Student: The target is a DUF952 domain-containing protein, with this sequence: MSESRRVPERAGGAPAERIYHLTTPGEWAAATAEGAYRFSTRDRTLEEVGFVHCGHREQVLEVAERLYADSAELVLLVIDPGRLGSRVREENLEGGTELYPHVYGPLDLAAVTEAIPIRRESSGPFRLPADL
The starting minibinder is: SIRKRLEFLLEILLDAINFLIELAEDAIEDAEERGDKEKVKEFKIALKIAKVLKKVAKFVKKNKDKMSNKELKARLDILFSTLKFIRKWLESN

Tutor: All the structures and binding outcomes here are computational predictions, and none has been measured.

Student: What does I12V do to the binder?

Tutor: It is expected to make little difference. I12, on the binder's first helix, rests against the target's T41, F51 and H53. Valine, a carbon shorter, loses T41 but still reaches both rings, which seems to be enough. The starting design remains our template.

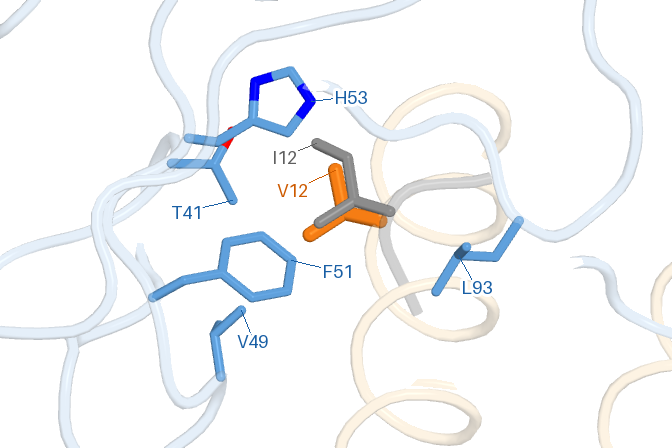
I12V near the target's T41, F51 and H53, with the old side chain gray, the new one orange and target residues blue. Throughout, dashed lines are the polar contacts of just the one model drawn; some don't hold up in repeat predictions, and the text doesn't count them.

Student: What about L9Q?

Tutor: This mutant is expected to be a stronger binder. L9, also on the first helix, simply lies against the target's T41. Glutamine keeps that contact, reaches the target's L67 and hydrogen bonds to the backbone of its R42. An amide probably suits this polar loop because it can bond as well as pack. L9Q joins the template.

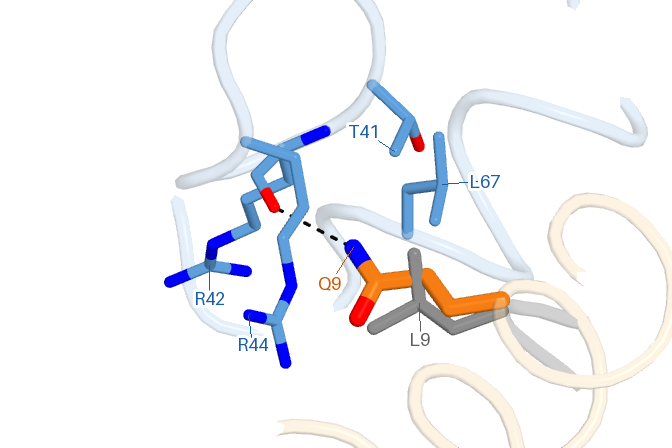
L9Q with the target's T41, R42, R44 and L67.

Student: And D77Q?

Tutor: That is expected to hurt. D77, on the binder's third helix, forms a salt bridge with the target's R44. Glutamine still hydrogen bonds to that arginine, but a neutral amide lacks the charge attraction, which may explain the loss. Some first-helix contacts with the target's T41 and E94 also disappear. We keep D77.

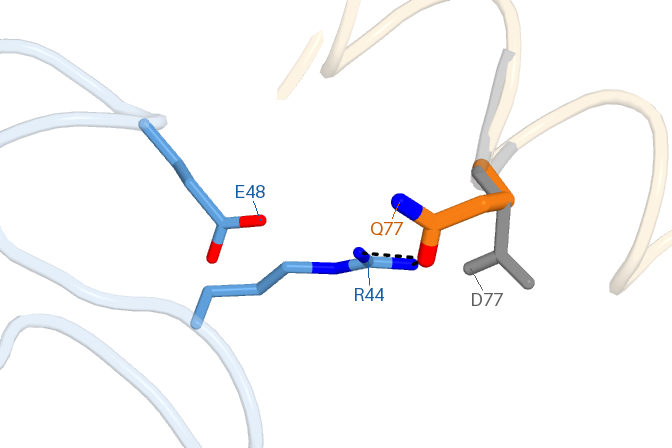
D77Q beside the target's R44 and E48.

Student: How does F80D fare?

Tutor: It is expected to be a much weaker binder. The binder's F80, a turn further along the third helix, lies against the target's R44 and V49. Aspartate gains a salt bridge to R44 but loses V49, and several first-helix contacts go too. The new charge pair apparently cannot replace a broad hydrophobic ring, so F80 stays.

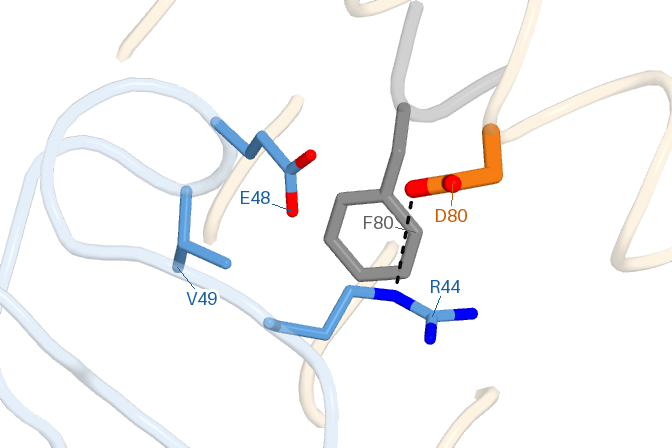
F80D among the target's R44, E48 and V49.

Student: What happens with F19N+K61R?

Tutor: Together they are expected to help, and both enter the template. On the first helix, asparagine touches the target's Y104, as phenylalanine did. On the second, K61's hydrogen bond to the backbone of the target's E94 gives way to a salt bridge from R61 to that glutamate. The binder's N18 also gains a hydrogen bond to the target's L93 backbone, and its E22 pairs with the target's R6. These polar links could explain the gain, but neither change can be credited separately.

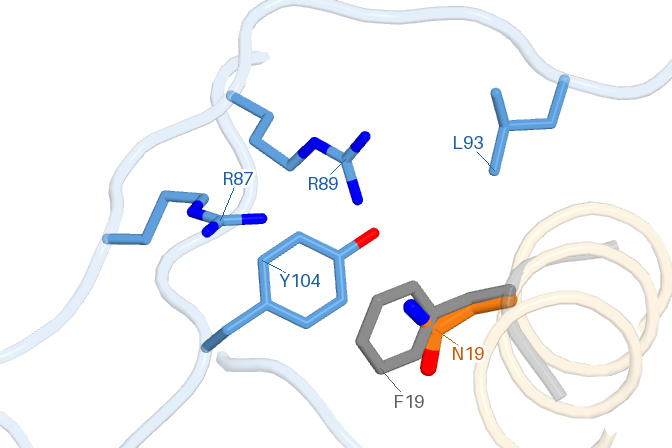
F19N with the target's R87, R89, L93 and Y104.

Student: What does A16V do?

Tutor: It is expected to hurt badly. A16, on the binder's first helix, sits against the target's V49 and F51. Valine touches both too, but the binder's L83 loses V49 and its Q9 loses T41. I infer that there is little spare room, and that a larger side chain nudges the binder out of place. Alanine stays.

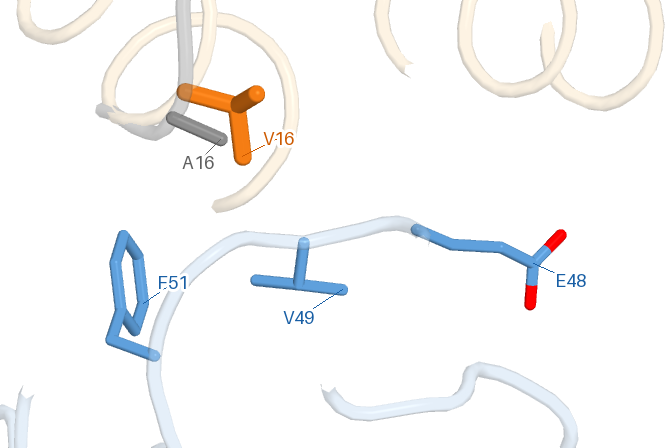
A16V next to the target's E48, V49 and F51.

Student: And D15S?

Tutor: Binding is expected to stay about level. The binder's D15 hydrogen bonds to the backbone of the target's L93 and E94 and touches L93 and H102. Serine keeps only the L93 contact, and the binder's N18 lets go of that residue. However, the binder's F8 and E11 now reach L93, and its N19 bonds to the target's Y104, so gains may offset losses. The template keeps D15.

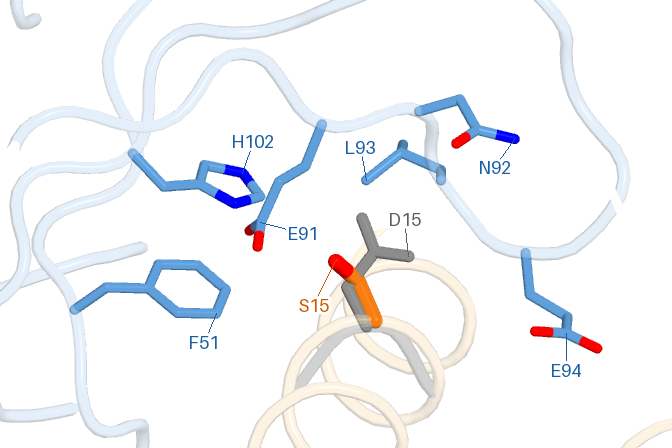
D15S with the target's L93, E94 and H102.

Student: What about F80R?

Tutor: This one is expected to be a far weaker binder. The prediction cannot place it reliably on the target, so there are no new contacts to interpret. Arginine would put a positive charge by the target's R44 and remove the ring covering V49. Since aspartate also fares poorly here, losing that ring is the likely common cause. We leave F80 alone.

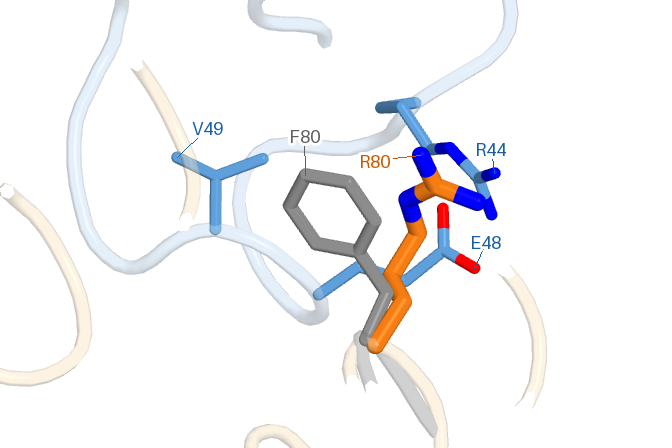
F80R overlaid on the template's pose, near the target's R44, E48 and V49.

Student: How about I12S?

Tutor: A weaker binder is expected. Serine only grazes the target's F51 and H53, where isoleucine sits snugly, and it loses T41. The binder's F8 also leaves the target's Y100, while its Q9 shifts toward the target's R44. Taken with valine, this suggests that position 12 can shrink a little but needs enough hydrophobic bulk to meet the rings. I12 stays.

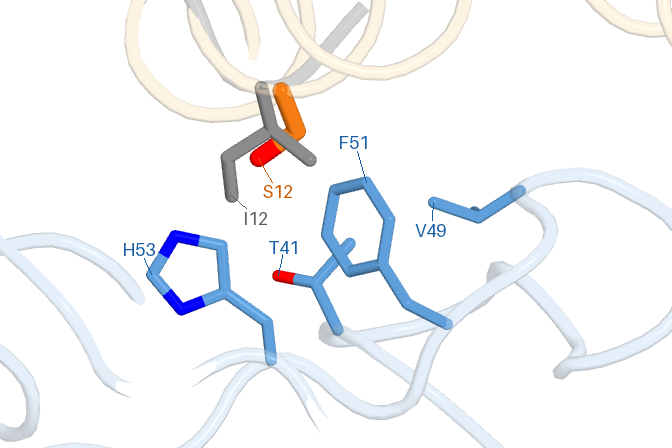
I12S facing the target's T41, F51 and H53.

Student: What comes of N18K+F80R?

Tutor: The pair is expected to hurt severely, and it yields no trustworthy bound arrangement. In the template, the binder's N18 hydrogen bonds to the target's E94 and to the backbone of L93, while F80 covers the target's R44 and V49. F80R alone produces a similar collapse, so we learn little about lysine at 18. Neither change is kept.

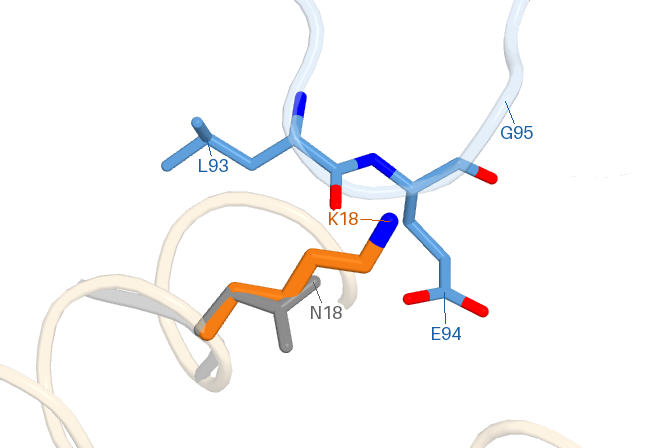
N18K overlaid on the template's pose, beside the target's L93, E94 and G95.

Student: And R5D?

Tutor: We expect a much weaker binder. R5, early in the binder's first helix, lies along the target's R42 and L67 and forms a salt bridge with its D43. Aspartate retains L67 and a backbone hydrogen bond with the target's R66, but loses R42 and sets a negative charge near D43. The binder's Q9 also loses its bond to the R42 backbone. Arginine's reach and its pairing with D43 seem to outweigh any repulsion from R42, so it stays.

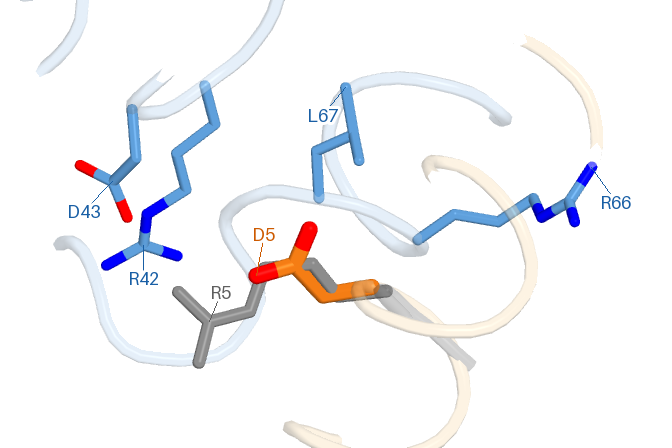
R5D with the target's R42, D43, R66 and L67.

Student: What does R61L+D77E do?

Tutor: It is expected to hurt. Leucine at binder position 61 cannot form a salt bridge with the target's E94 and only brushes it, and the binder's N18 loses its hydrogen bonds to that loop. Glutamate at 77 preserves the salt bridge with the target's R44. That makes R61L the likelier cause, though the pair cannot settle it. The template is unchanged.

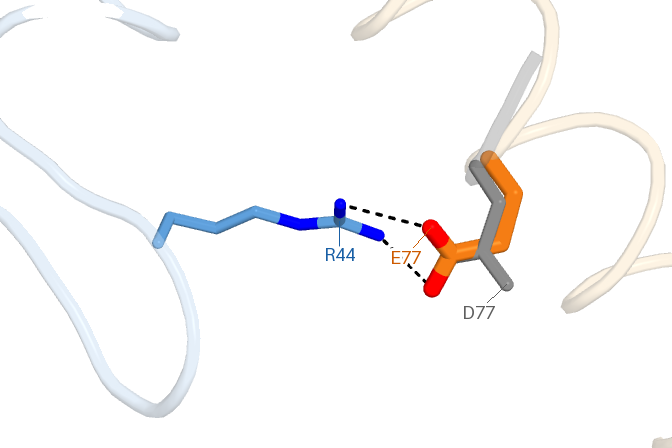
D77E beside the target's R44.

Student: What about A16M?

Tutor: It is expected to weaken binding greatly. Methionine touches the target's V49 but loses F51, and the binder's L83 again comes away from V49, as its Q9 does from the target's T41. Branched valine and flexible methionine both fare poorly, which points to size as the problem. We keep A16.

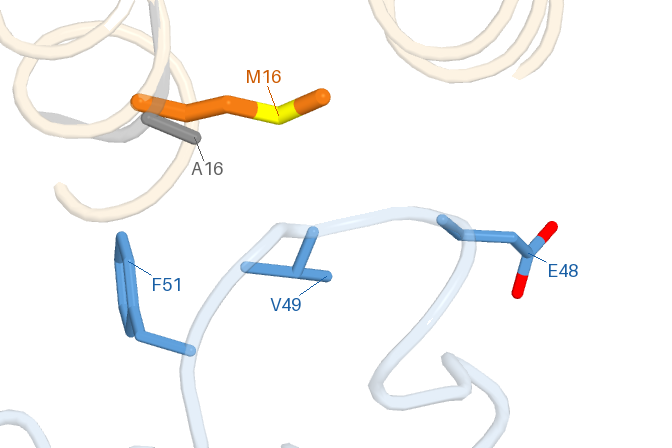
A16M near the target's E48, V49 and F51.

Student: And N19D?

Tutor: The mutant is expected to be a weaker binder. Aspartate keeps asparagine's contact with the target's Y104 and adds a salt bridge to its R89, but also lies near its negatively charged E91. The binder's D15 loses its hydrogen bonds to the target's L93 and E94 backbone. Repulsion and a disturbed fit along this loop may cost more than the bridge returns, so N19 stays.

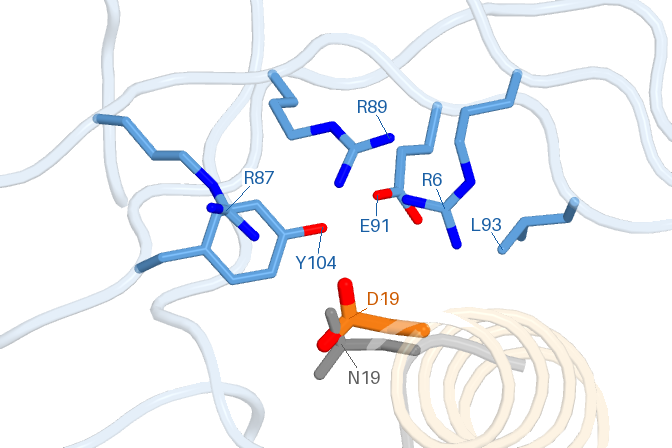
N19D among the target's R89, E91, L93 and Y104.

Student: How does E11K fare?

Tutor: It is expected to help, and it becomes part of the template. E11, on the binder's first helix, pairs with the target's R66 in the starting design but has no consistent partner by this stage. Lysine sits near R66, positive against positive, so its own contacts do not explain the gain. Elsewhere, the binder's Q9 gains a hydrogen bond to the target's T41, and its R61 settles against the target's E94, while its K54 and K58 lose their salt bridges there. The benefit may be indirect.

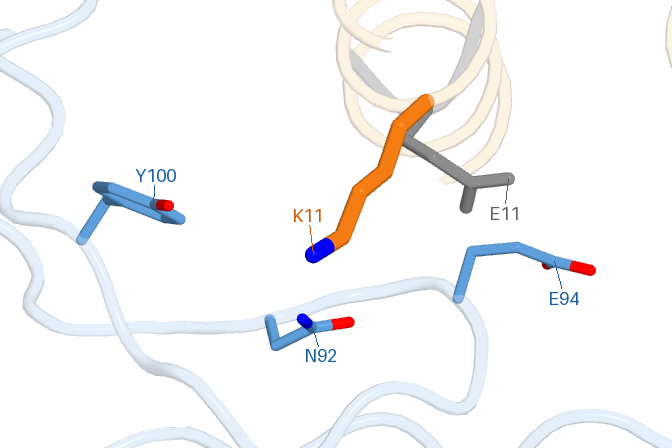
E11K with the target's N92, E94 and Y100.

Student: What happens with Q9T+R61L?

Tutor: A far weaker binder is expected. Threonine, shorter than glutamine, loses the hydrogen bonds to the target's T41 and R42 backbone, and merely skims its R44 and L67. Leucine at 61 has no lasting contact with the target, though the binder's K58 regains a salt bridge to the target's E94. Both changes remove polar links, and either could drive the loss. We take neither.

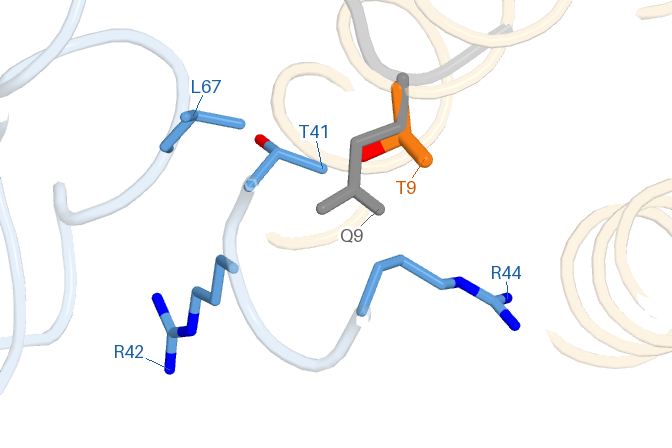
Q9T near the target's T41, R42, R44 and L67.

Student: And R87Y?

Tutor: No appreciable change in binding is expected. R87, on the binder's third helix, hydrogen bonds to the backbone of the target's V49 and lies against its G50. Tyrosine does both and adds packing with V49, while the binder's K88 loses its salt bridge to the target's E47. Preserving the backbone bond may be why the swap is tolerated. The template keeps R87.

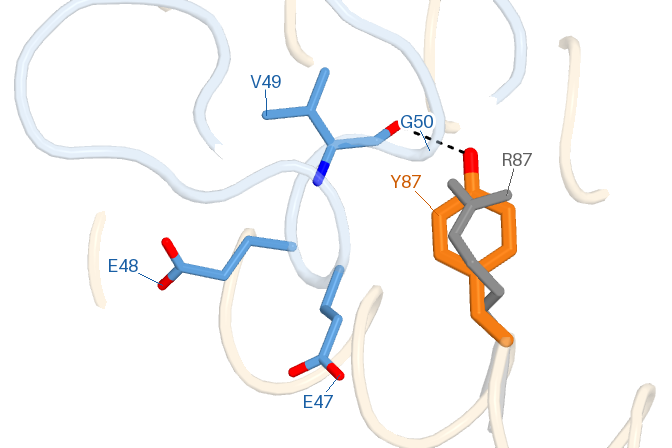
R87Y beside the target's E47, E48, V49 and G50.

Student: Which design comes out best overall?

Tutor: The one carrying L9Q+E11K+F19N+K61R, which is expected to be a much stronger binder than the start and has a confidently predicted interface. Its sequence is: SIRKRLEFQLKILLDAINNLIELAEDAIEDAEERGDKEKVKEFKIALKIAKVLKKVAKFVRKNKDKMSNKELKARLDILFSTLKFIRKWLESN

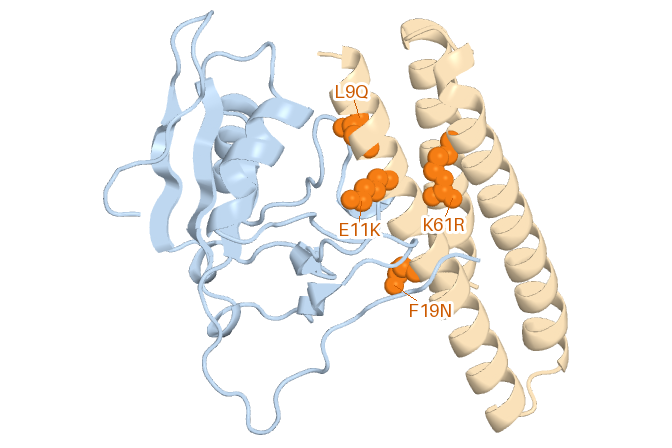
The whole final complex, with the target pale blue, the binder pale orange and side chains that differ from the start as orange spheres.

Student: So what does this target want from a binder?

Tutor: The predictions favor a closely fitted hydrophobic center around the target's V49, F51 and H53. On the binder, that means isoleucine or valine at 12, little alanine at 16 and phenylalanine at 80. The binder's F8 also contacts the target's H53, V63, R66, L67 and Y100, though no mutant probes it.

Around that center, they favor polar side chains matched to the target's loops: R5 for the target's D43, Q9 for its T41 and R42 backbone, and a negative charge at 77 for its R44. The binder's R61, facing the target's E94, and N19, against its Y104, are favored as a pair. Lysine is preferred to glutamate at 11 for unclear reasons, while 15 tolerates serine and 87 tyrosine.

The predictions argue against extra bulk at 16, serine at 12, aspartate at 5 or 19, and either charge at 80. Here, a new salt bridge is not expected to pay when it costs hydrophobic packing or existing hydrogen bonds.